# Mutating a minibinder against a DUF3783 protein

The target was a DUF3783 domain-containing protein from Clostridiaceae.

Target sequence: MDNNSSMLAYGFSDEENEILNSLCSEGSLKFKIIKNTMANMKVKDIVNGLMIEVYDKEMPEEKAILFNNIEDHKLEELIARIRANKNLGCILAVVTKTSKEWTFKELLRELLREREWYKNNSNKRA

Starting binder: SREKRMVREVQRKADELIRRDPGFSDIEFGIELKDGDLYISVKYAPSVTRENKMRFVESIIEIMKQFDFIQLKLAVEFFERHLKELQ

Structure prediction before any mutation:
């Protein structure tokens, strides 16, 4: 049994999640919502259909989309459609064999760290 | 479905566990199988001590282990990590 292709979305409103769900339905992708209460779940377990909330910690107020097991040309099309919708501005990342083993909190923190590094280096080039 | 009945039984046993022990009265626990995904929620009121969180998590692990369902086995692994974090 191979991994099913999926999109995992964090930090979007119900209305935005409906838009993302529609995109996934068109592409025969599973759509899963990550809530801030799922911070300590390993990404691989979310992918495998486990959604556990523990209400005890804060997560960053960020929007993120994680792409799991999506072939390259379909992924490029999805990214283009997401970028065309200005209300869906967010961090975009692919789930890797390495990051799948991390908790969502660890992955999101790493993505934020990477974004800050690029902002700082882009500013220094001016 | 057979899996939905297992999940409802976990909920029933958890509800009974909470009713019987005053240390768990301010804990909320929910479990549901929806669209093939297993949803679990745990909420501790601020009044719940670390010791009572640990005892509750230990008991939930033992309840979930009673059922031969792969997603409950994954949930057990999550709660075993949660238990270690509470210690």
């Amino acid at each position: 049994m191979d991994n099913n292709s999926s999109m995992l979305a964090y930090g979007f409103s119900d209305e935005e999640n409906e838009i993302l769900n529609s995109l996934c339905s068109e592409g025969s992708l599973k759509f899963k919502i990550i809530k801030n209460t799922m911070a300590n779940m390993k990404v691989k377990d979310i992918v495998n259909g486990l959604m556990i909330e523990v209400y005890d910690k804060e997560m960053p107020e960020e929007k993120a989309i994680l792409f799991n097991n999506i072939e390259d040309h379909k992924l490029e099309e999805l990214i283009a459609r997401i970028r065309a919708n200005k209300n869906l501005g967010c961090i975009l990342a692919v789930v890797t064999k390495t990051s799948k083993e991390w908790t969502f909190k660890e992955l999101l923190r790493e993505l934020l760290r990477e974004r800050e590094w690029y902002k700082n280096n882009s500013n220094k080039r001016a | 479905s057979r899996e939905k009945r297992m999940v409802r039984e976990v909920q029933r046993k958890a509800d009974e566990l909470i009713r019987r022990d005053p240390g768990f009265s301010d804990i909320e626990f929910g479990i549901e199988l929806k669209d093939g995904d297993l949803y679990i929620s745990v909420k501790y009121a601020p009044s719940v001590t670390r010791e009572n969180k640990m005892r509750f998590v230990e008991s939930i692990i033992e309840i979930m282990k009673q059922f031969d369902f792969i997603q409950l086995k994954l949930a057990v692994e999550f709660f075993e990590r949660h238990l270690k974090e509470l210690q």

All structures and outcomes below were computed, and none was confirmed by experiment.

## 1. Position 78

The binder mutation p.Phe78Asn was predicted to be damaging. From helix 3, the phenylalanine had rested against target Asn40, Met41, Ile52 and Val54. Asparagine kept only Ile52, and its new hydrogen bond to target Asp45 apparently did not repay the lost packing. The starting binder remained the template.

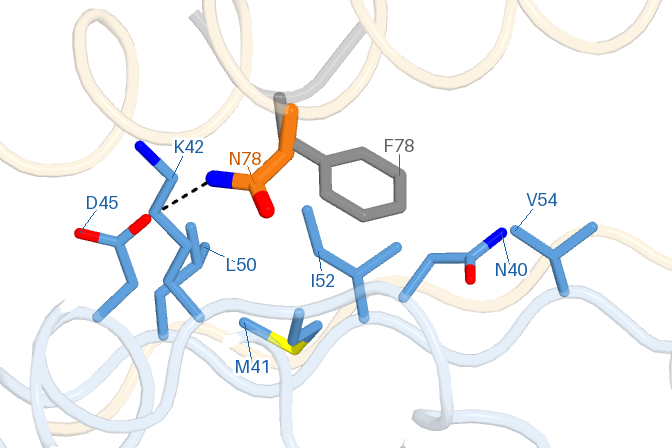
The p.Phe78Asn site, with the old side chain gray, the new one orange and target residues, including Met41, Asp45 and Ile52, blue. Dashes in these pictures mark polar contacts in a single prediction; the text goes by what most predictions agree on, which may be fewer bonds.

## 2. Positions 37, 39 and 85

Combining p.Asp37Ser, p.Tyr39Pro and p.Glu85Thr greatly reduced predicted binding. On binder strand 2, Ser37 lost the salt bridge to target Lys32, and Pro39 only grazed target Met51. On helix 3, Thr85 gave up a faint contact with target Asn40. Proline suits strands poorly and may have distorted this one, though its effect was not isolated.

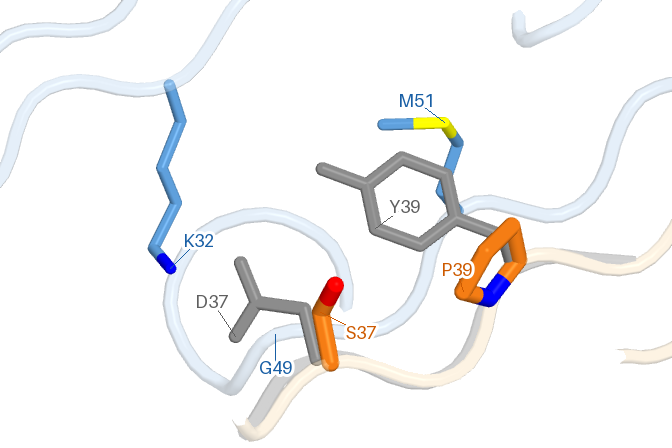
Mutations p.Asp37Ser and p.Tyr39Pro beside target Lys32, Gly49 and Met51.

## 3. Position 41

With p.Ser41Arg, predicted binding was essentially unchanged. This strand 2 serine had brushed target Glu53 and Tyr55, whereas arginine lay against Glu53, without forming a salt bridge. The added contact brought no clear benefit, and the template stayed as it was.

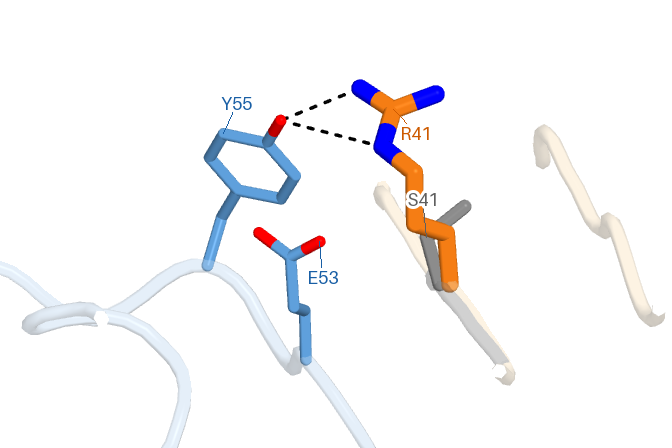
Mutation p.Ser41Arg with target Glu53 and Tyr55.

## 4. Positions 43, 78 and 81

The modelled interaction got much weaker with p.Lys43Gln, p.Phe78Val and p.Arg81Tyr. Gln43 still met target Tyr55, but the small Val78 held only target Ile52. Tyr81 leaned on target Asn40 without arginine's hydrogen bond to that backbone. The two losses on helix 3 seemed the likeliest cause.

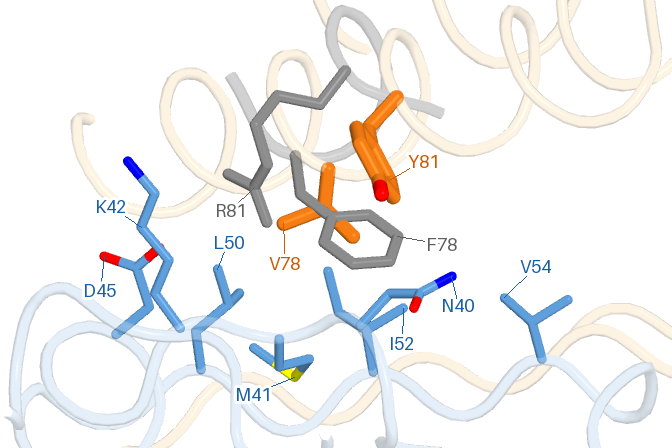
Mutations p.Phe78Val and p.Arg81Tyr near target Asn40, Met41, Lys42 and Ile52.

## 5. Position 75

The mutation p.Ala75Ser was predicted to be neutral and was not kept. Both side chains on helix 3 only skimmed target Leu50 and Ile52, so the added hydroxyl probably had little packing to disturb.

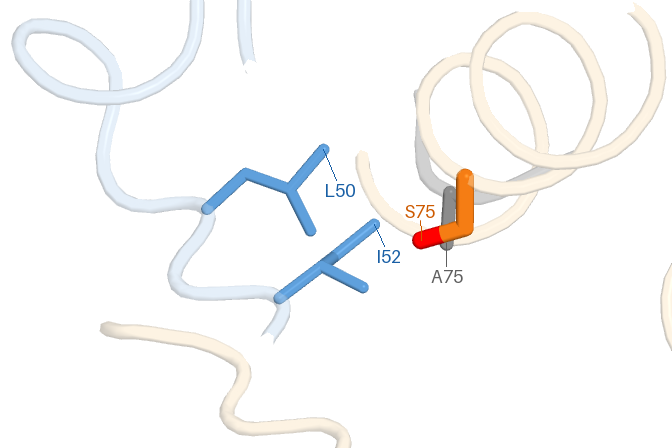
Mutation p.Ala75Ser facing target Leu50 and Ile52.

## 6. Positions 42, 74 and 79

Together, p.Val42Ile, p.Leu74Ala and p.Phe79Met were predicted to be tolerated, leaving the template in place. Ile42, β-branched like valine, preserved the backbone hydrogen bonds to target Glu53 and Tyr55. Position 74 stayed peripheral, while Met79 loosened the contact with target Ile52. Binder Gln71 also lost its hydrogen bond to target Gly49, suggesting that bond was dispensable.

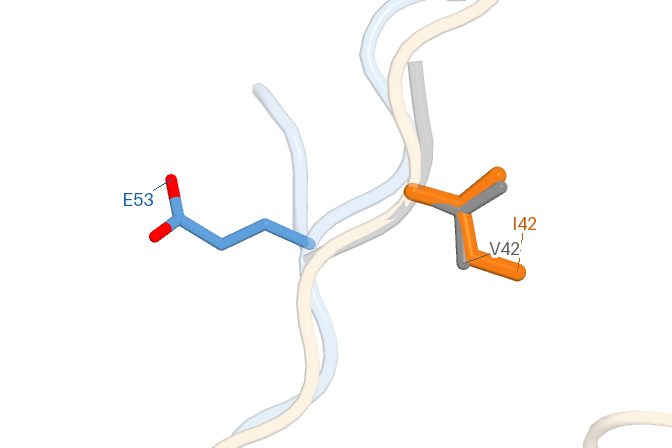
Mutation p.Val42Ile next to target Glu53.

## 7. Position 39

Predicted binding improved with p.Tyr39Trp. Tyrosine had lain against target Met51, and tryptophan kept that contact while reaching target Lys35. The broader indole plausibly covered both the methionine and the lysine's aliphatic stem. Binder Asp37 and Ala75 also settled against target Met51 and Leu50, respectively. This design became the template.

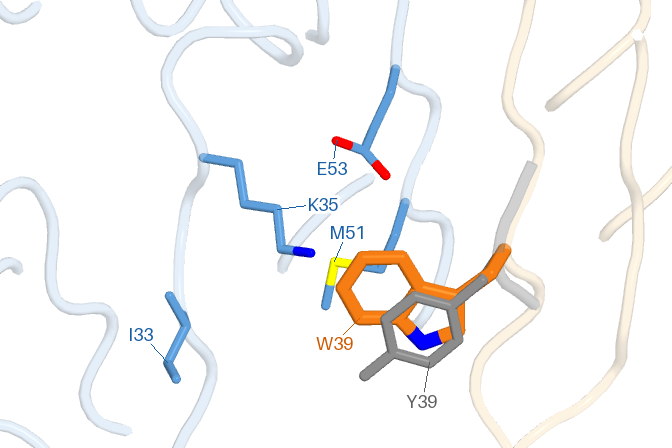
Mutation p.Tyr39Trp among target Ile33, Lys35, Met51 and Glu53.

## 8. Positions 42, 75 and 78

The set p.Val42Leu, p.Ala75Phe and p.Phe78Val was predicted to be severely deleterious. The binder could not be placed reliably, so its new contacts were unknown. Phe75 may have crowded target Leu50, where alanine had fitted, while Val78 removed the ring that had spanned target Met41, Ile52 and Val54.

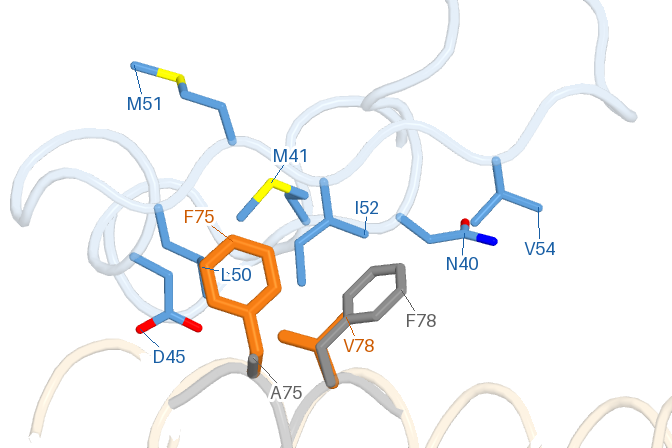
Mutations p.Phe78Val and p.Ala75Phe overlaid on the template's pose, near target Met41, Leu50, Ile52 and Val54.

## 9. Positions 37, 40 and 42

Predicted binding fell sharply with p.Asp37Gly, p.Ile40Phe and p.Val42Pro, and no trustworthy arrangement emerged. In the template, Asp37 had paired with target Lys32, while Ile40 and Val42 bonded to the backbone of target Met51, Glu53 and Tyr55. Glycine lacks the charge and proline the amide hydrogen, so the strand's attachment may have failed at both ends.

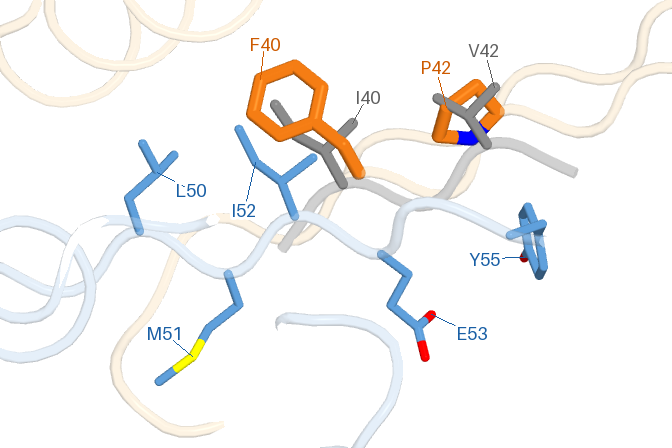
Mutations p.Ile40Phe and p.Val42Pro with target Met51, Ile52, Glu53 and Tyr55.

## 10. Positions 14, 43 and 71

Introducing p.Ala14Leu, p.Lys43Phe and p.Gln71Leu weakened the modelled interaction. Position 14, on helix 1, stayed off the interface, and Phe43 met target Tyr55 as lysine had. Leu71 could not hydrogen-bond to target Gly49, and binder Val42 lost its backbone bond to Tyr55. Since design 6 had tolerated losing the Gly49 bond, the frayed strand pairing perhaps mattered more.

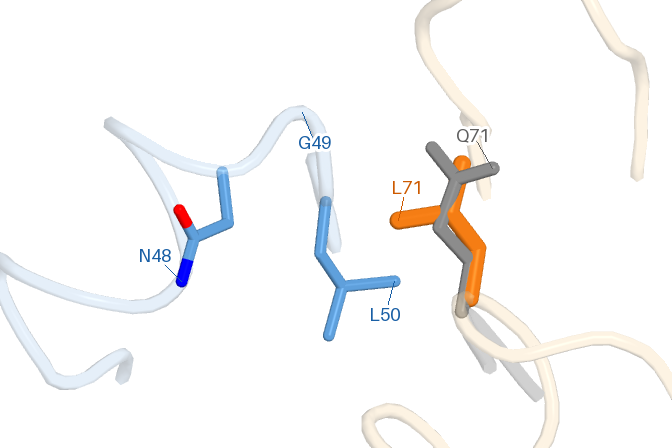
Mutation p.Gln71Leu beside target Asn48, Gly49 and Leu50.

## 11. Positions 39, 42 and 71

The combination of p.Trp39Val, p.Val42Arg and p.Gln71Glu was predicted to be damaging. Val39 retained target Met51 but fell short of Lys35, and Glu71 lost the bond to target Gly49. Arg42 touched target Val54 but gave up backbone pairing with Tyr55, which binder Lys43 also released. Both the smaller residue at 39 and the loosened strand end could have contributed.

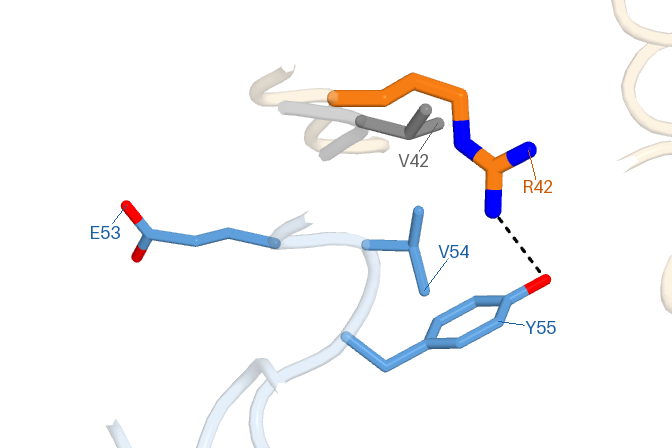
Mutation p.Val42Arg alongside target Glu53, Val54 and Tyr55.

## 12. Positions 74, 78 and 79

With p.Leu74Lys, p.Phe78Leu and p.Phe79Gln, predicted binding was greatly reduced. Lys74 remained marginal. Leu78 kept target Met41 and Ile52 but traded Asn40 and Val54 for Asp45 and Leu50, while polar Gln79 scarcely reached Ile52. Removing both aromatic rings probably left this hydrophobic patch poorly covered.

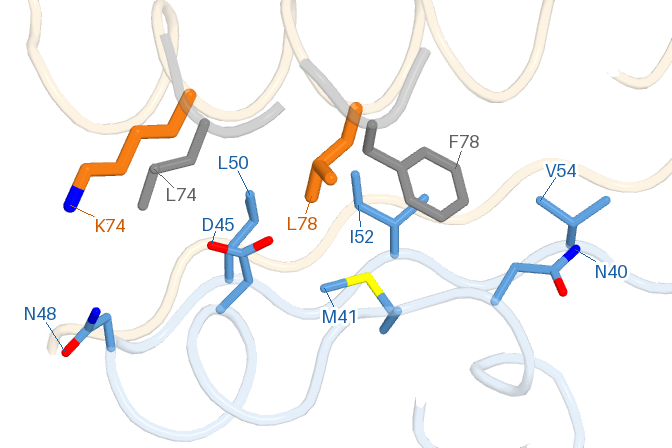
Mutations p.Phe78Leu and p.Leu74Lys near target Met41, Asp45, Leu50 and Ile52.

## 13. Positions 36, 38 and 85

The mutations p.Gly36Tyr, p.Leu38Met and p.Glu85Gly were predicted to be neutral and were not carried forward. Loop residue 36 still only brushed target Gly49. Met38, hydrophobic like leucine, maintained both the backbone pairing and the contact with target Leu50. Gly85 lost a hydrogen bond to target Asn40 at no evident net cost.

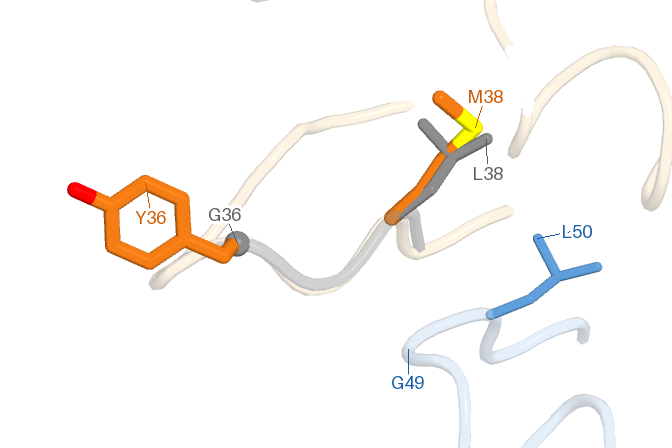
Mutations p.Leu38Met and p.Gly36Tyr by target Gly49 and Leu50.

## 14. Positions 4, 71 and 74

Together, p.Lys4Arg, p.Gln71Asn and p.Leu74Arg were predicted to be advantageous. The shorter Asn71 hydrogen-bonded to the backbone of target Asn48 as well as Gly49. Arg74 lay against Asn48, which leucine had hardly reached, while position 4 made no lasting contact. Polar side chains seemed to suit this rim, although no mutation could be credited alone. All three entered the template.

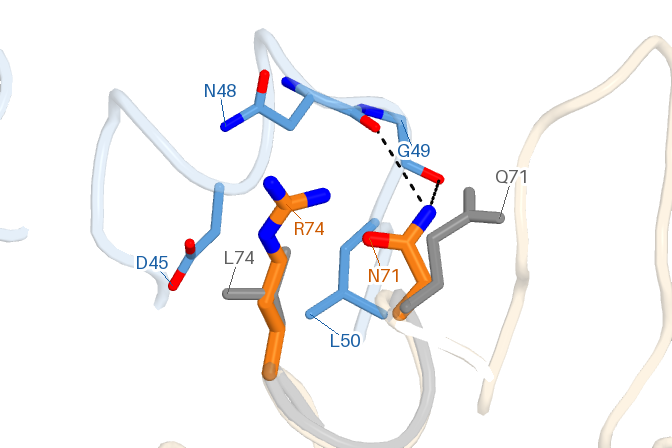
Mutations p.Gln71Asn and p.Leu74Arg with target Asp45, Asn48, Gly49 and Leu50.

## 15. Positions 38, 41 and 79

The modelled interaction got weaker with p.Leu38Asn, p.Ser41Ala and p.Phe79Ser. Asn38 preserved the backbone bonds but lost leucine's contact with target Leu50, Ala41 stayed peripheral, and Ser79 let go of target Ile52. Methionine had been tolerated at both 38 and 79, which pointed to lost hydrophobic character as the problem.

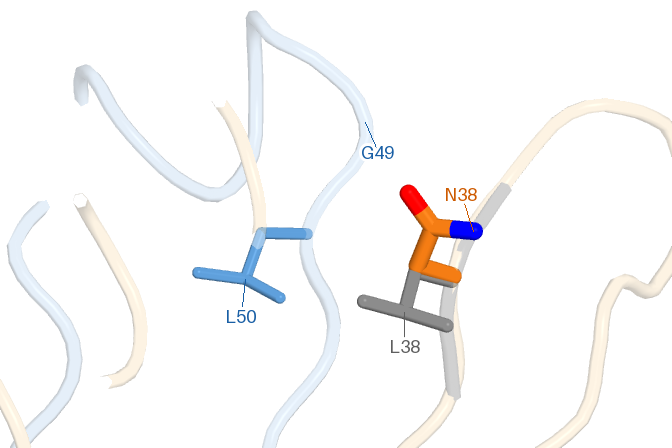
Mutation p.Leu38Asn opposite target Gly49 and Leu50.

## 16. Positions 14, 15 and 66

Introducing p.Ala14Arg, p.Asp15Glu and p.Gln66Glu was predicted to be beneficial, and all three were kept. None of these positions, on helices 1 and 2, touched the target consistently before or after, so their own contacts did not explain the gain. Elsewhere, binder Trp39, Asn71 and Arg74 picked up target Glu53, Leu50 and Asp45, respectively, possibly through an indirect adjustment.

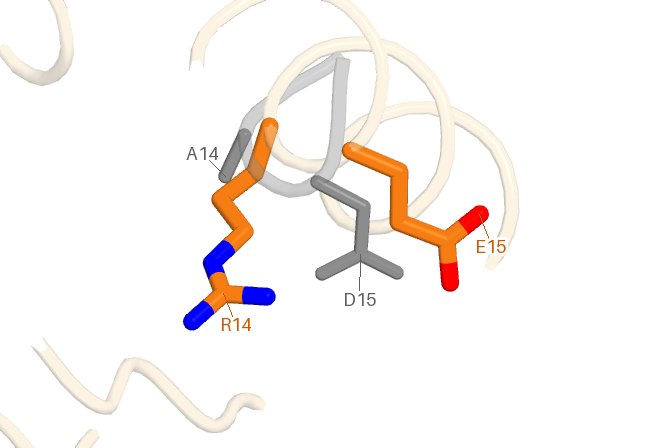
Mutations p.Ala14Arg and p.Asp15Glu, with no target residue near enough to draw.

## What the target wanted

Design 16 was the best overall, with a confidently modelled interface and much better predicted binding than the start. It carried p.Lys4Arg, p.Ala14Arg, p.Asp15Glu, p.Tyr39Trp, p.Gln66Glu, p.Gln71Asn and p.Leu74Arg.

Final binder: SRERRMVREVQRKREELIRRDPGFSDIEFGIELKDGDLWISVKYAPSVTRENKMRFVESIIEIMKEFDFINLKRAVEFFERHLKELQ

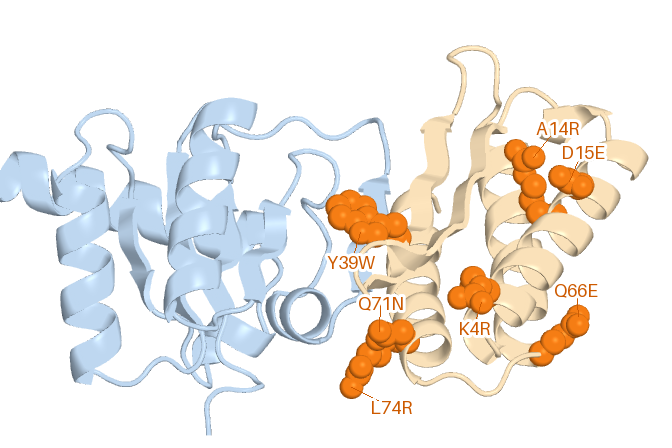
The final complex, with the target pale blue, the binder pale orange and side chains that differ from the start as orange spheres.

The predictions favored an intact binder strand, with residues 38, 40 and 42 pairing along the target backbone from Gly49 to Tyr55. The better designs had an acid at 37 for target Lys32, a hydrophobic residue at 38 for Leu50, tryptophan at 39 across Lys35 and Met51, and β-branched residues at 40 and 42.

On helix 3, they favored phenylalanine at 78 and a hydrophobic neighbor at 79 over target Ile52, with a small residue at 75. Around that core, binder Asn71 and Arg74 suited the rim at target Asn48, and binder Arg81 held the backbone of target Asn40.

The predictions argued against replacing Phe78, placing proline in the strand, making 38 or 79 polar, or adding bulk at 75. Only the first of these warnings had support from a single mutation; the others were inferred from combinations.